The target is the NifU C-terminal domain-containing protein of the NIF system for FeS cluster assembly, from Bacteria.

Target sequence: MKKLKGPVARGEELKKKVLAGLDKVRPHLVADGGDVELVEIDEERMVVKVRLTGACGGCPSASMTLKSGVEAQVRKAAPEIEGVEPV

Starting binder, a nanobody: QVQLVESGGGLVQAGGSLRLSCAASGRISPNYAFGWFRQAPGKERDIVAAINISKDHAYYADSVKGRFTISRDNAKNTVYLQMNSLKPEDTAVYYCNAFLFSISYGVKYESWGQGTQVTVSS

Structure prediction before any mutation:
Amino acid sequence: MKKLKGPVARGEELKKKVLAGLDKVRPHLVADGGDVELVEIDEERMVVKVRLTGACGGCPSASMTLKSGVEAQVRKAAPEIEGVEPV
Amino acid sequence: QVQLVESGGGLVQAGGSLRLSCAASGRISPNYAFGWFRQAPGKERDIVAAINISKDHAYYADSVKGRFTISRDNAKNTVYLQMNSLKPEDTAVYYCNAFLFSISYGVKYESWGQGTQVTVSS
Repeated sequence: MKKLKGPVARGEELKKKVLAGLDKVRPHLVADGGDVELVEIDEERMVVKVRLTGACGGCPSASMTLKSGVEAQVRKAAPEIEGVEPV
Repeated sequence: QVQLVESGGGLVQAGGSLRLSCAASGRISPNYAFGWFRQAPGKERDIVAAINISKDHAYYADSVKGRFTISRDNAKNTVYLQMNSLKPEDTAVYYCNAFLFSISYGVKYESWGQGTQVTVSS
């Protein structure tokens, strides 16, 4: 049984880091007519769930591109995060 | 190689208004957005508002919604920030920049200029 790793950001600390990452991309998304909202952080999988809205929310190829760019920025701010998933 | 020059800052009493201008030299790709940012002493530089170079959609930080308006004049290669109902907490150096959303890197900014000081006295 692996011991728990040292202090990995959780709860409010992790949420602050994730929101900081989302805030870096949101202005560009909103200027393009879309948006991104944090829905929840799955701390068992270390996955951030987001809602993509507006022009970006209904197009699969735009959603894939957006997911990859959003994920890259979130992981810069919160390296603990394994991925970003749209809901 | 785009150079962005900010102007229009100054000292104003709370409740007052200022209009900032950002003149771009050189060509900016249609995929870019323009943004206004501010940095108060001891704080990080934060985005205030953004507008796409070719679309009408604008972004505003929650702290300035309803008070600030971003606009652009593509013929003059200039972006504006109309700041109304100013508060002392709006005191900062204001910068403009152009930025692009990159799949592999996130947000990529051009070079920062000197900025323009806005001081709001109570």

Both chains are numbered sequentially from their first residue. Every structure and every verdict on binding below is computed from a modelled interface, not measured at the bench.

## Mutant 1: F101L and Y105K

Problem: The first mutant carries two changes in CDR3 of the binder: F101L, one large nonpolar side chain for a smaller one, and Y105K, an aromatic for a positive charge. What are they likely to do to binding?

Solution: Likely enhance it, and by a large margin, so the mutant becomes the running best. The starting binder has no pose that can be trusted, so its old contacts cannot be described. In the mutant, L101 rests against V25 and G69 of the target, and the backbone of K105 hydrogen-bonds to K76. Leucine is nonpolar and plausibly suits the V25 side of this site. The bond at 105 comes from the backbone, so it is no evidence for the lysine side chain. Which change matters more is not resolved.

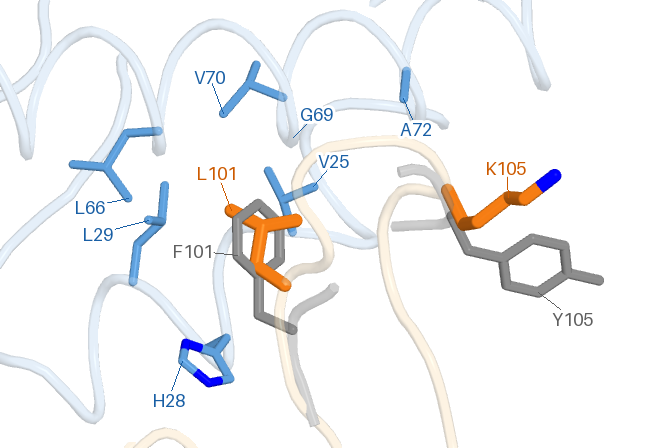
F101L and Y105K on the binder, with the old side chains in gray, the new ones in orange, and target residues including V25, H28 and G69 in blue. Dashes in these pictures mark polar contacts in a single prediction; the text follows the consensus of the predictions, so the two can differ.

## Mutant 2: N52D, K105A and V107I

Problem: Starting from the running best, this mutant combines N52D in CDR2 with K105A and V107I in CDR3. Would it bind the target weaker than the running best, or stronger?

Solution: Weaker, most likely, and much weaker; the running best stands. There, N52 sits against A31 of the target and hydrogen-bonds to D32, V107 lies against K24 and V25 while its backbone bonds to Q73, and the backbone of K105 bonds to K76. The mutant has no dependable pose, so none of these contacts can be counted on. One likely contributor is N52D, which puts a negative charge beside the negative D32. The other two changes are milder on paper, but the mutant cannot clear them of blame.

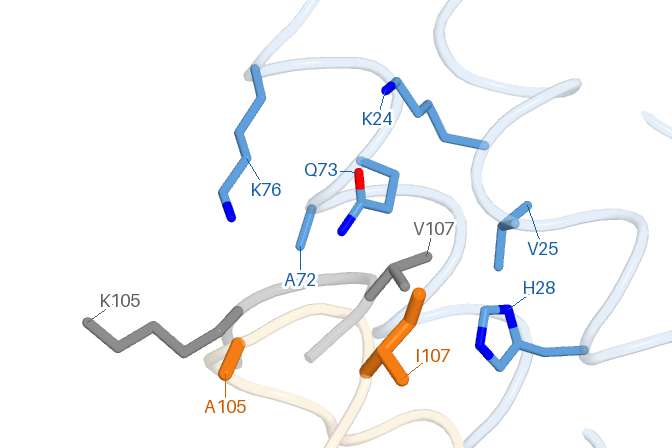
V107I and K105A on the binder, with K24, V25, Q73 and K76 among the target residues drawn.

## Mutant 3: Y32W, N52Q and G106R

Problem: Three loops change at once: Y32W in CDR1, N52Q in CDR2 and G106R in CDR3, all made on the running best. Is their joint effect on affinity positive, negative, or null?

Solution: Negative, by prediction, and strongly so; the changes are dropped. In the running best, Y32 only grazes H28 of the target, N52 touches A31 and hydrogen-bonds to D32, and G106 lies lightly along G69, A72 and Q73. No reliable pose remains afterwards. N52Q keeps the same polar group on a longer side chain, while G106R puts a long, charged one where there was none. Added bulk at these close positions is a reasonable suspect, though the three changes are not separated.

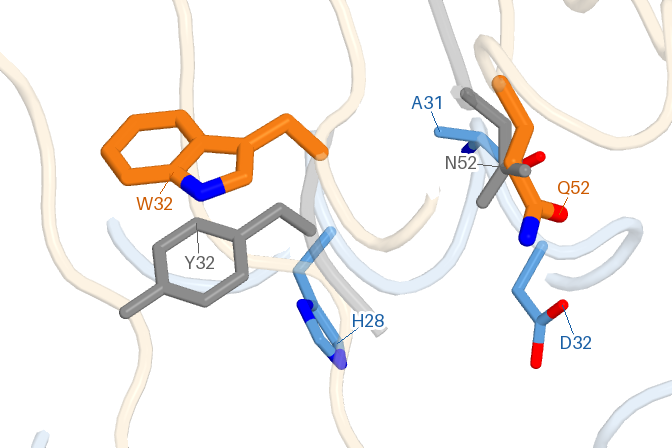
N52Q and Y32W on the binder, with target residues H28, A31 and D32.

## Mutant 4: F99R and K105G

Problem: Two CDR3 positions change in the running best: F99R, an aromatic for a positive charge, and K105G, which removes a side chain altogether. What's the likely effect?

Solution: Likely a large loss in binding, and the running best stays as it is. There, F99 lies against P27 and H28 of the target, and the backbone of K105 hydrogen-bonds to K76. The mutant yields no pose worth trusting. The likelier culprit is F99R, since a charged side chain is a poor stand-in for a flat aromatic one resting against proline and histidine. Glycine at 105 still has a backbone, so the loss of that bond is harder to explain from the side chain alone.

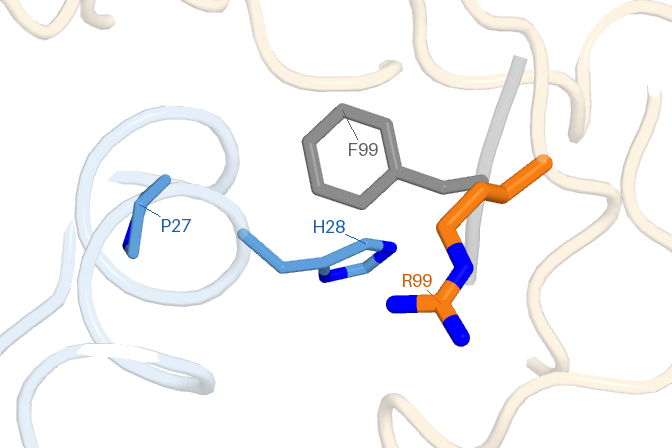
F99R laid onto the earlier design's pose, with target residues P27 and H28.

## Mutant 5: A50V and I103H

Problem: The next mutant of the running best pairs A50V in CDR2, a slightly larger nonpolar side chain, with I103H in CDR3, a nonpolar one traded for a polar ring. What are they likely to do to binding?

Solution: Likely diminish it, plainly though not drastically, so neither is kept. This time the pose survives. V50 gains firmer contact with A31 of the target, where A50 only brushed P27 and A31. H103 gives up the isoleucine's packing against T65 for light contact with T65, S68, G69 and A72. Elsewhere, the N31 backbone bond to H28 disappears, as do the contacts of H57 with D32 and of F99 with P27. Histidine's polarity may suit position 103 poorly, but the two changes are tested only together.

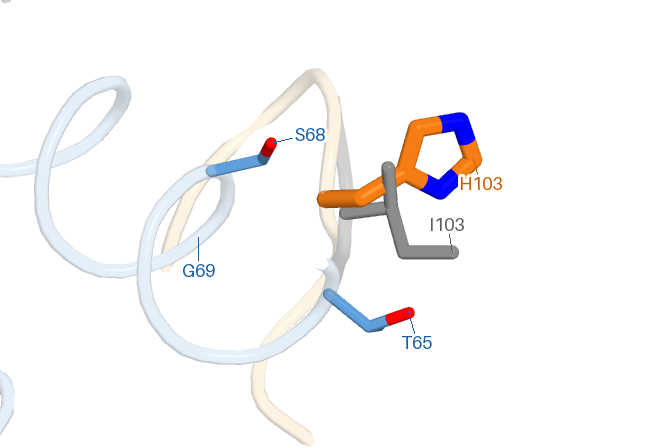
I103H on the binder, with target residues T65, S68 and G69.

## Mutant 6: H57R, L100Q and I103P

Problem: On the same running best, H57R in CDR2 joins L100Q and I103P in CDR3. Would this mutant bind the target weaker than the running best, or stronger?

Solution: Stronger, most likely, by a plain margin, and all three changes carry forward. Yet the contacts do not explain why. R57 still lies against A31 and G33 of the target but no longer against D32. Q100 touches H28 as lightly as L100 did. P103 trades isoleucine's packing against T65 for slight contact with T65, S68, G69 and A72, much as histidine did in the previous mutant. On contacts alone this looks like a small retreat, so the predicted gain belongs to the trio, with no single change entitled to it.

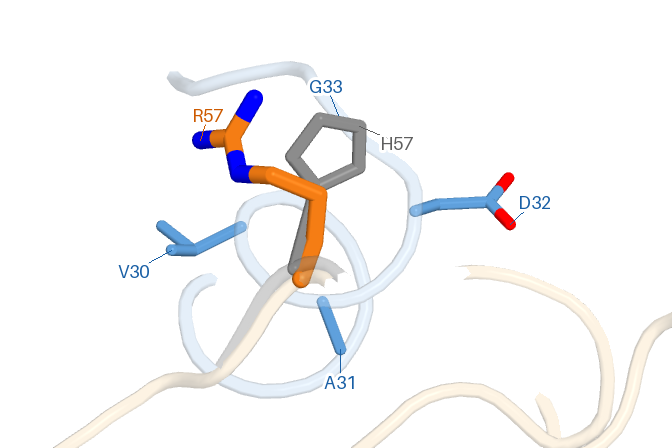
H57R on the binder, with target residues V30, A31, D32 and G33.

## Mutant 7: P103T and V107D

Problem: The running best now has P103 and V107 in CDR3. This mutant makes them P103T, a small polar side chain, and V107D, a negatively charged one. Is the effect on affinity positive, negative, or null?

Solution: Negative, by prediction, with a large drop; the running best is unchanged. In it, V107 lies against K24, V25 and Q73 of the target, and its backbone hydrogen-bonds to Q73, while P103 makes only light contacts around T65 and S68. The mutant has no pose to rely on. V107D looks the more serious change: aspartate carries a charge into a spot where a nonpolar side chain rests on V25. The nearby positive K24 evidently does not make up for that in the model.

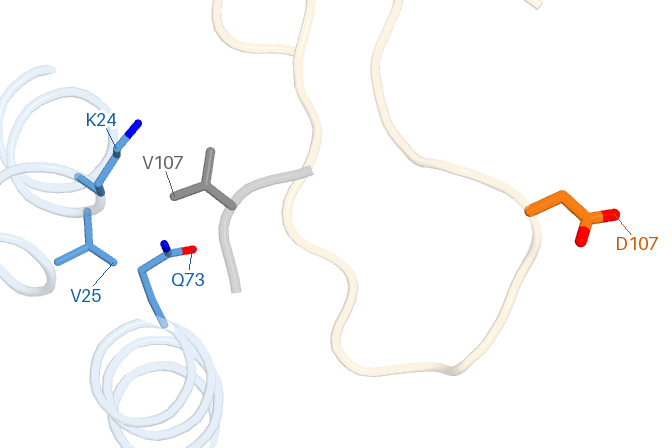
V107D laid onto the earlier design's pose, with target residues K24, V25 and Q73.

## Mutant 8: A50L and A58V

Problem: Two alanines in CDR2 of the running best grow into larger nonpolar side chains, A50L and A58V. What's the likely effect?

Solution: Likely a loss in binding, and a large one, so both alanines stay. A50 touches P27 and A31 of the target only slightly, and A58 does the same with V30. Neither alanine contributes much by itself, which might suggest room to fill. The model suggests otherwise, because the enlarged pair leaves no credible pose. Crowding is the natural inference, and it agrees with the earlier mutant that carried the smaller A50V and also lost, though each result includes a second change.

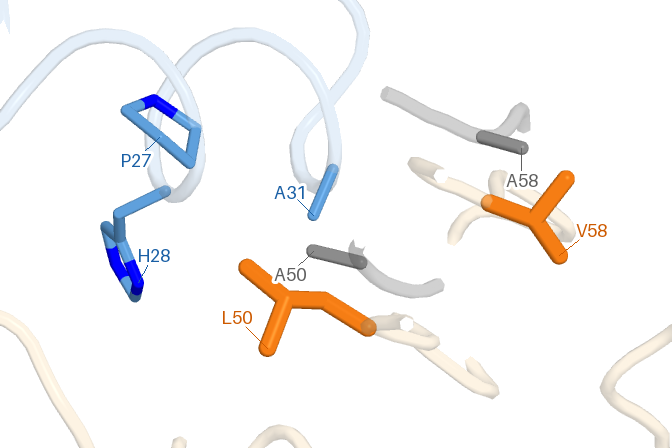
A50L and A58V on the binder, with target residues P27, H28 and A31.

## Mutant 9: N52K, K55D and S102P

Problem: This mutant of the running best changes charge twice in CDR2, with N52K and K55D, and adds S102P in CDR3. What are the three likely to do to binding?

Solution: Likely diminish it, heavily, and none is kept. In the running best, N52 touches A31 of the target and hydrogen-bonds to D32. The side chain of K55 bonds to the backbone of D32 and lies against that residue, while S102 only skims G69 and A72. The mutant gives no trustworthy pose. K55D is a plausible cause, since it replaces a positive charge next to D32 with a negative one. N52K brings a positive charge to the same neighborhood without rescuing the mutant.

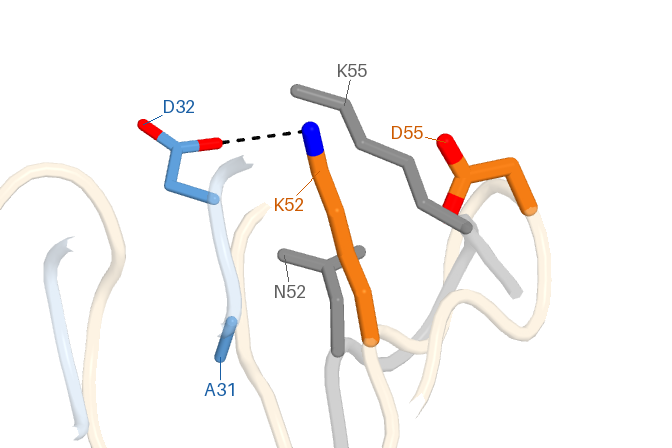
N52K and K55D on the binder, with target residues A31 and D32.

## Mutant 10: N52R and G106F

Problem: Two small or modest residues of the running best become large ones: N52R in CDR2 and G106F in CDR3. Would this mutant bind the target weaker than the running best, or stronger?

Solution: Weaker, most likely, and by a wide margin; the running best remains. N52 there touches A31 of the target and hydrogen-bonds to D32, and G106 passes lightly over G69, A72 and Q73. The mutant offers no firm pose. Arginine's charge might be expected to please D32, so charge does not account for the result. Size is the simpler inference, as both new side chains are far bulkier than the ones they replace.

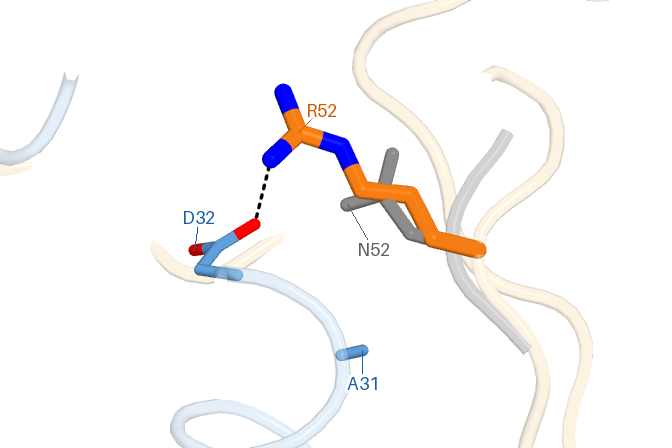
N52R on the binder, with target residues A31 and D32.

## Mutant 11: N31E and G106L

Problem: N31E in CDR1 adds a negative charge to the running best, and G106L in CDR3 adds a nonpolar side chain. Is the effect on affinity positive, negative, or null?

Solution: Negative, by prediction, and large; both changes are set aside. N31 reaches H28 of the target through a backbone hydrogen bond, which does not depend directly on its side chain, and G106 rests lightly near G69, A72 and Q73. Neither contact can be relied on in the mutant, whose pose is uncertain. G106L fits the earlier picture: a charged, an aromatic and now a nonpolar side chain have each been part of a losing mutant at 106, so bulk is the common suspect.

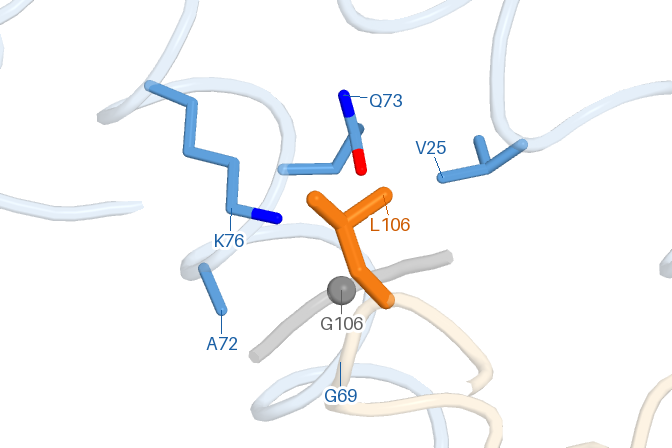
G106L laid onto the earlier design's pose, with V25, G69, A72, Q73 and K76 of the target.

## Mutant 12: A33P, R57T and A58H

Problem: The running best takes A33P in CDR1 together with R57T and A58H in CDR2. What's the likely effect?

Solution: Likely a plain loss in binding, so the changes are not kept. The pose holds, and some contacts even improve: P33 settles against H28 and A31 of the target, which A33 merely brushed. T57 forms a side-chain hydrogen bond to the backbone of A31 but gives up arginine's packing against A31 and G33. H58 touches V30 as slightly as A58 did. Elsewhere, the N31 backbone bond to H28 goes, and so does V107's contact with K24. Threonine's shorter side chain may cover less of the target at 57, but the blame stays shared.

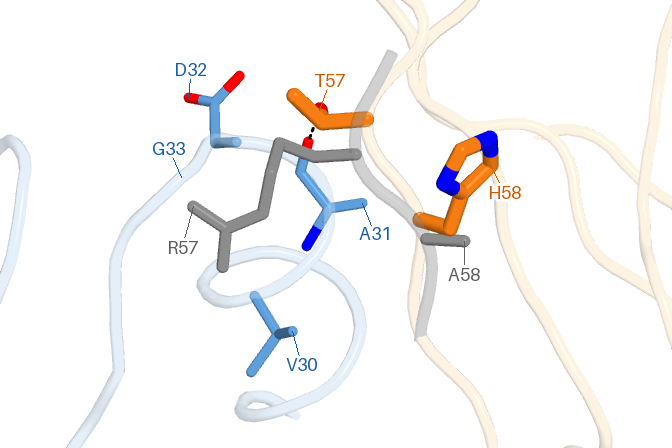
R57T and A58H on the binder, with target residues V30, A31, D32 and G33.

## Mutant 13: N52K and V107P

Problem: N52K returns in CDR2 of the running best, this time beside V107P in CDR3. What are the two likely to do to binding?

Solution: Likely diminish it, again by a large amount, leaving the running best in place. The contacts at stake are N52's touch on A31 of the target and its hydrogen bond to D32, plus V107's packing against K24, V25 and Q73 and its backbone bond to Q73. The model finds no solid pose for the mutant. Lysine at 52 now appears in two losing mutants with different partners. Its charge is opposite to that of D32, so its extra length is the likelier difficulty.

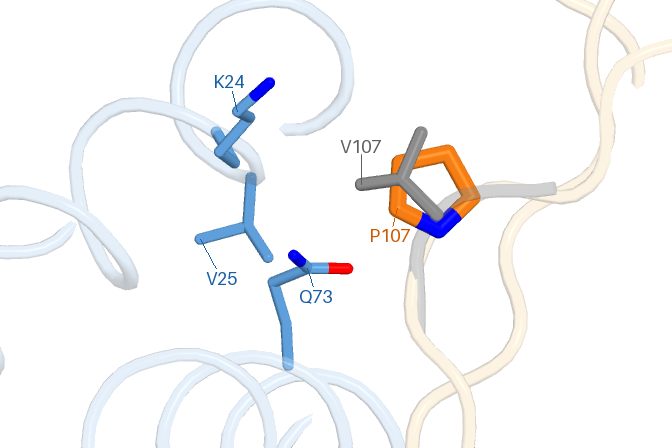
V107P laid onto the earlier design's pose, with target residues K24, V25 and Q73.

## Mutant 14: Y59V and F99I

Problem: Two aromatic residues of the running best become smaller nonpolar ones, Y59V in CDR2 and F99I in CDR3. Would this mutant bind the target weaker than the running best, or stronger?

Solution: Weaker, most likely, and far weaker; the aromatics stay. Y59 lies against P27 and V30 of the target, and F99 against H28. With both replaced, no convincing pose is left. Valine and isoleucine are still nonpolar, so greasiness alone seems not to be enough. The inference is that the broad, flat aromatic rings cover this part of the target better, though the mutant does not show which of the two matters more.

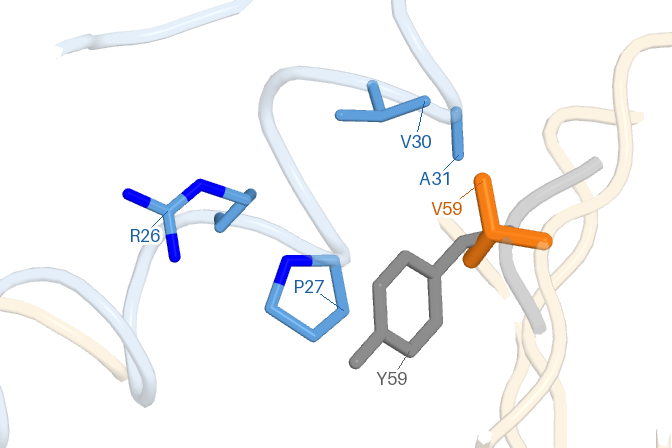
Y59V on the binder, with target residues R26, P27, V30 and A31.

## Mutant 15: Q100G and S102E

Problem: In CDR3 of the running best, Q100G removes a side chain and S102E adds a negative charge. Is the effect on affinity positive, negative, or null?

Solution: Positive, by prediction, and plainly so; both changes carry forward. The altered residues do little themselves. G100 touches H28 of the target as lightly as Q100 did, and E102 keeps a slight contact with G69 but not with A72. The differences lie elsewhere: S104 now hydrogen-bonds to S68 through both its backbone and its side chain, and the side chain of N52 bonds to the backbone of A31. Against that, N52 loses its packing on A31, and K55 its bond to the backbone of D32. Why these changes bring about that shift is not clear from the contacts.

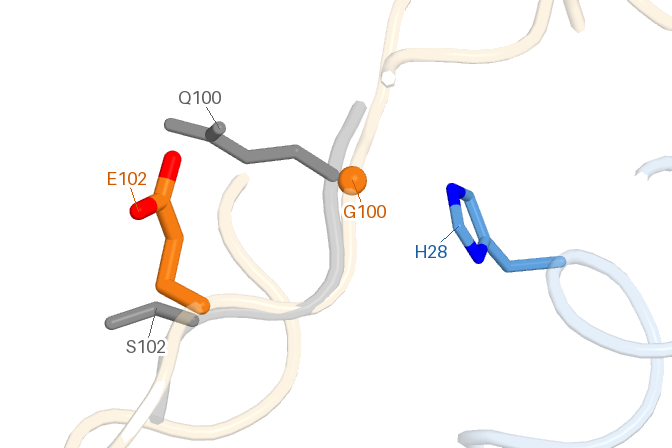
S102E and Q100G on the binder, with target residue H28.

## Mutant 16: A33K and S104R

Problem: Two positive charges enter the running best, A33K in CDR1 and S104R in CDR3. What's the likely effect?

Solution: Likely a plain gain in binding, and the mutant becomes the running best. A33 only grazes H28 and A31 of the target. K33 lies firmly against both, hydrogen-bonds to H28 and forms a salt bridge with D32. R104 loses serine's side-chain bond to S68 but keeps hydrogen bonding to S68 through its backbone. The opposite charges of K33 and D32 offer a sensible reason for the predicted gain, although S104R arrives in the same mutant and its share is unknown.

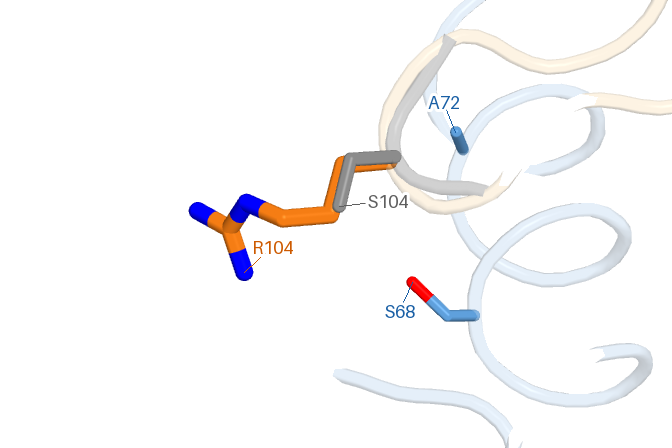
S104R on the binder, with target residues S68 and A72.

## Mutant 17: N31Q, F99I and G100L

Problem: The running best takes N31Q in CDR1, with F99I and G100L in CDR3. What are they likely to do to binding?

Solution: Likely diminish it, and greatly, so all three are dropped. In the running best, the backbone of N31 hydrogen-bonds to H28 of the target, F99 lies against the same histidine, and G100 touches it slightly. All three changes therefore gather around H28, and the mutant has no pose that inspires confidence. F99I has now been part of two large losses, which fits the idea that an aromatic ring is preferred there. N31Q and G100L may contribute as well.

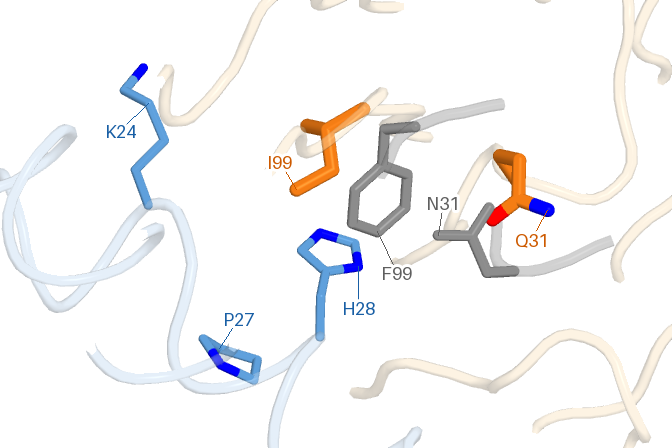
F99I and N31Q on the binder, with target residues K24, P27 and H28.

## Mutant 18: F99M and V107L

Problem: Both changes in this mutant keep CDR3 nonpolar: F99M and V107L, made on the running best. Would it bind the target weaker than the running best, or stronger?

Solution: Weaker, most likely, with another large drop; the running best holds. F99 there lies against H28 of the target, while V107 rests on V25 and Q73 and bonds to Q73 through its backbone. The mutant's pose cannot be trusted. Methionine is nonpolar and fairly long but not aromatic, so the result again suggests that a ring matters at 99. Leucine is only slightly larger than valine, and whether it does harm by itself remains open.

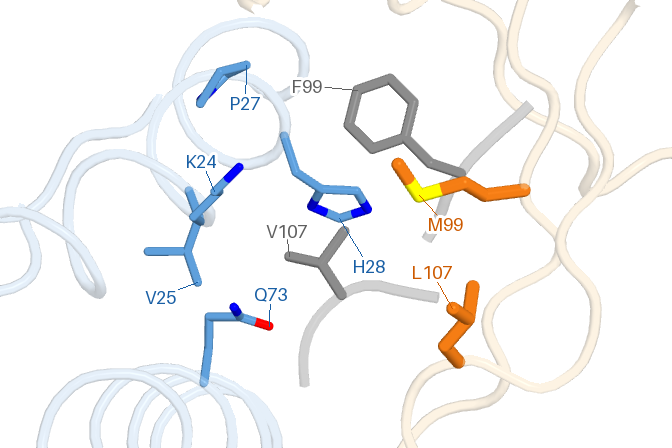
V107L and F99M laid onto the earlier design's pose, with K24, V25, P27, H28 and Q73 of the target.

## Mutant 19: L101H and G106P

Problem: The running best receives L101H, a nonpolar side chain for a polar ring, and G106P, both in CDR3. Is the effect on affinity positive, negative, or null?

Solution: Negative, by prediction, and strongly; neither change is kept. L101 lies against V25, H28 and G69 of the target, and G106 makes slight contacts with G69, A72, Q73 and K76. The mutant leaves no secure pose. Histidine is more polar than leucine and probably a poorer match for V25, while proline adds bulk at a position where every larger residue tried has been part of a loss.

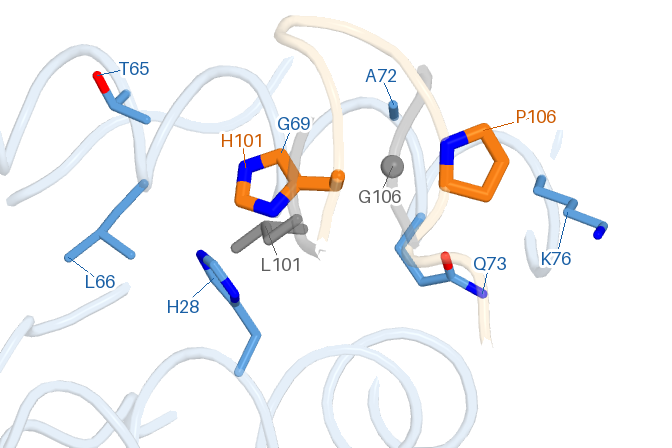
L101H and G106P on the binder, with H28, G69, A72, Q73 and K76 among the target residues drawn.

## The best design and what the target wants

The overall best is the mutant that gained A33K and S104R, with a large predicted improvement over the starting binder.

Final binder sequence: QVQLVESGGGLVQAGGSLRLSCAASGRISPNYKFGWFRQAPGKERDIVAAINISKDRAYYADSVKGRFTISRDNAKNTVYLQMNSLKPEDTAVYYCNAFGLEPRKGVKYESWGQGTQVTVSS

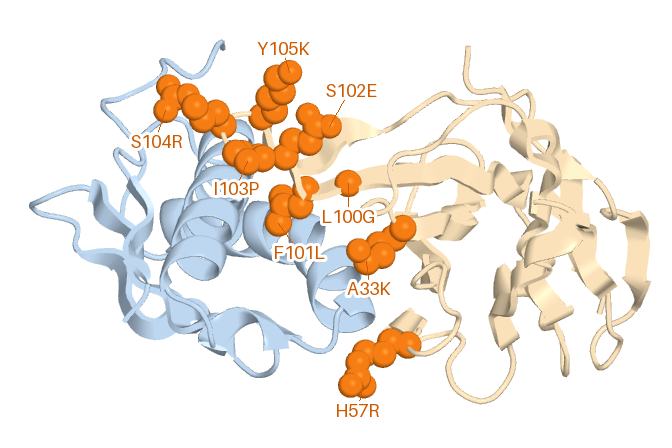
The whole final complex, with the target in pale blue, the binder in pale orange, and the side chains that differ from the start as orange spheres.

What does this target want from a binder? The predictions favor a surface that covers two helical stretches, K24 to D32 and T65 to K76.

Around P27 and H28, they favor aromatic rings at Y59 and F99; arginine, isoleucine and methionine at 99 all appear in losing mutants. Near D32, they favor a positive charge at 33, where lysine forms a salt bridge, and a compact, neutral asparagine at 52. Aspartate, glutamine, lysine and arginine at 52 all come with large losses. An acidic residue at 55 is best avoided too.

Along the second helix, a nonpolar leucine at 101 and valine at 107 look well suited, and glycine at 106 seems to need its small size. The small alanines at 50 and 58 are also safer left alone. Backbone hydrogen bonds from 31, 104, 105 and 107 support the interface, so the loop shapes that present them deserve protection.

Most of these lessons rest on changes made together, so they are leanings rather than proofs. Whether any of these designs binds in reality is still unknown.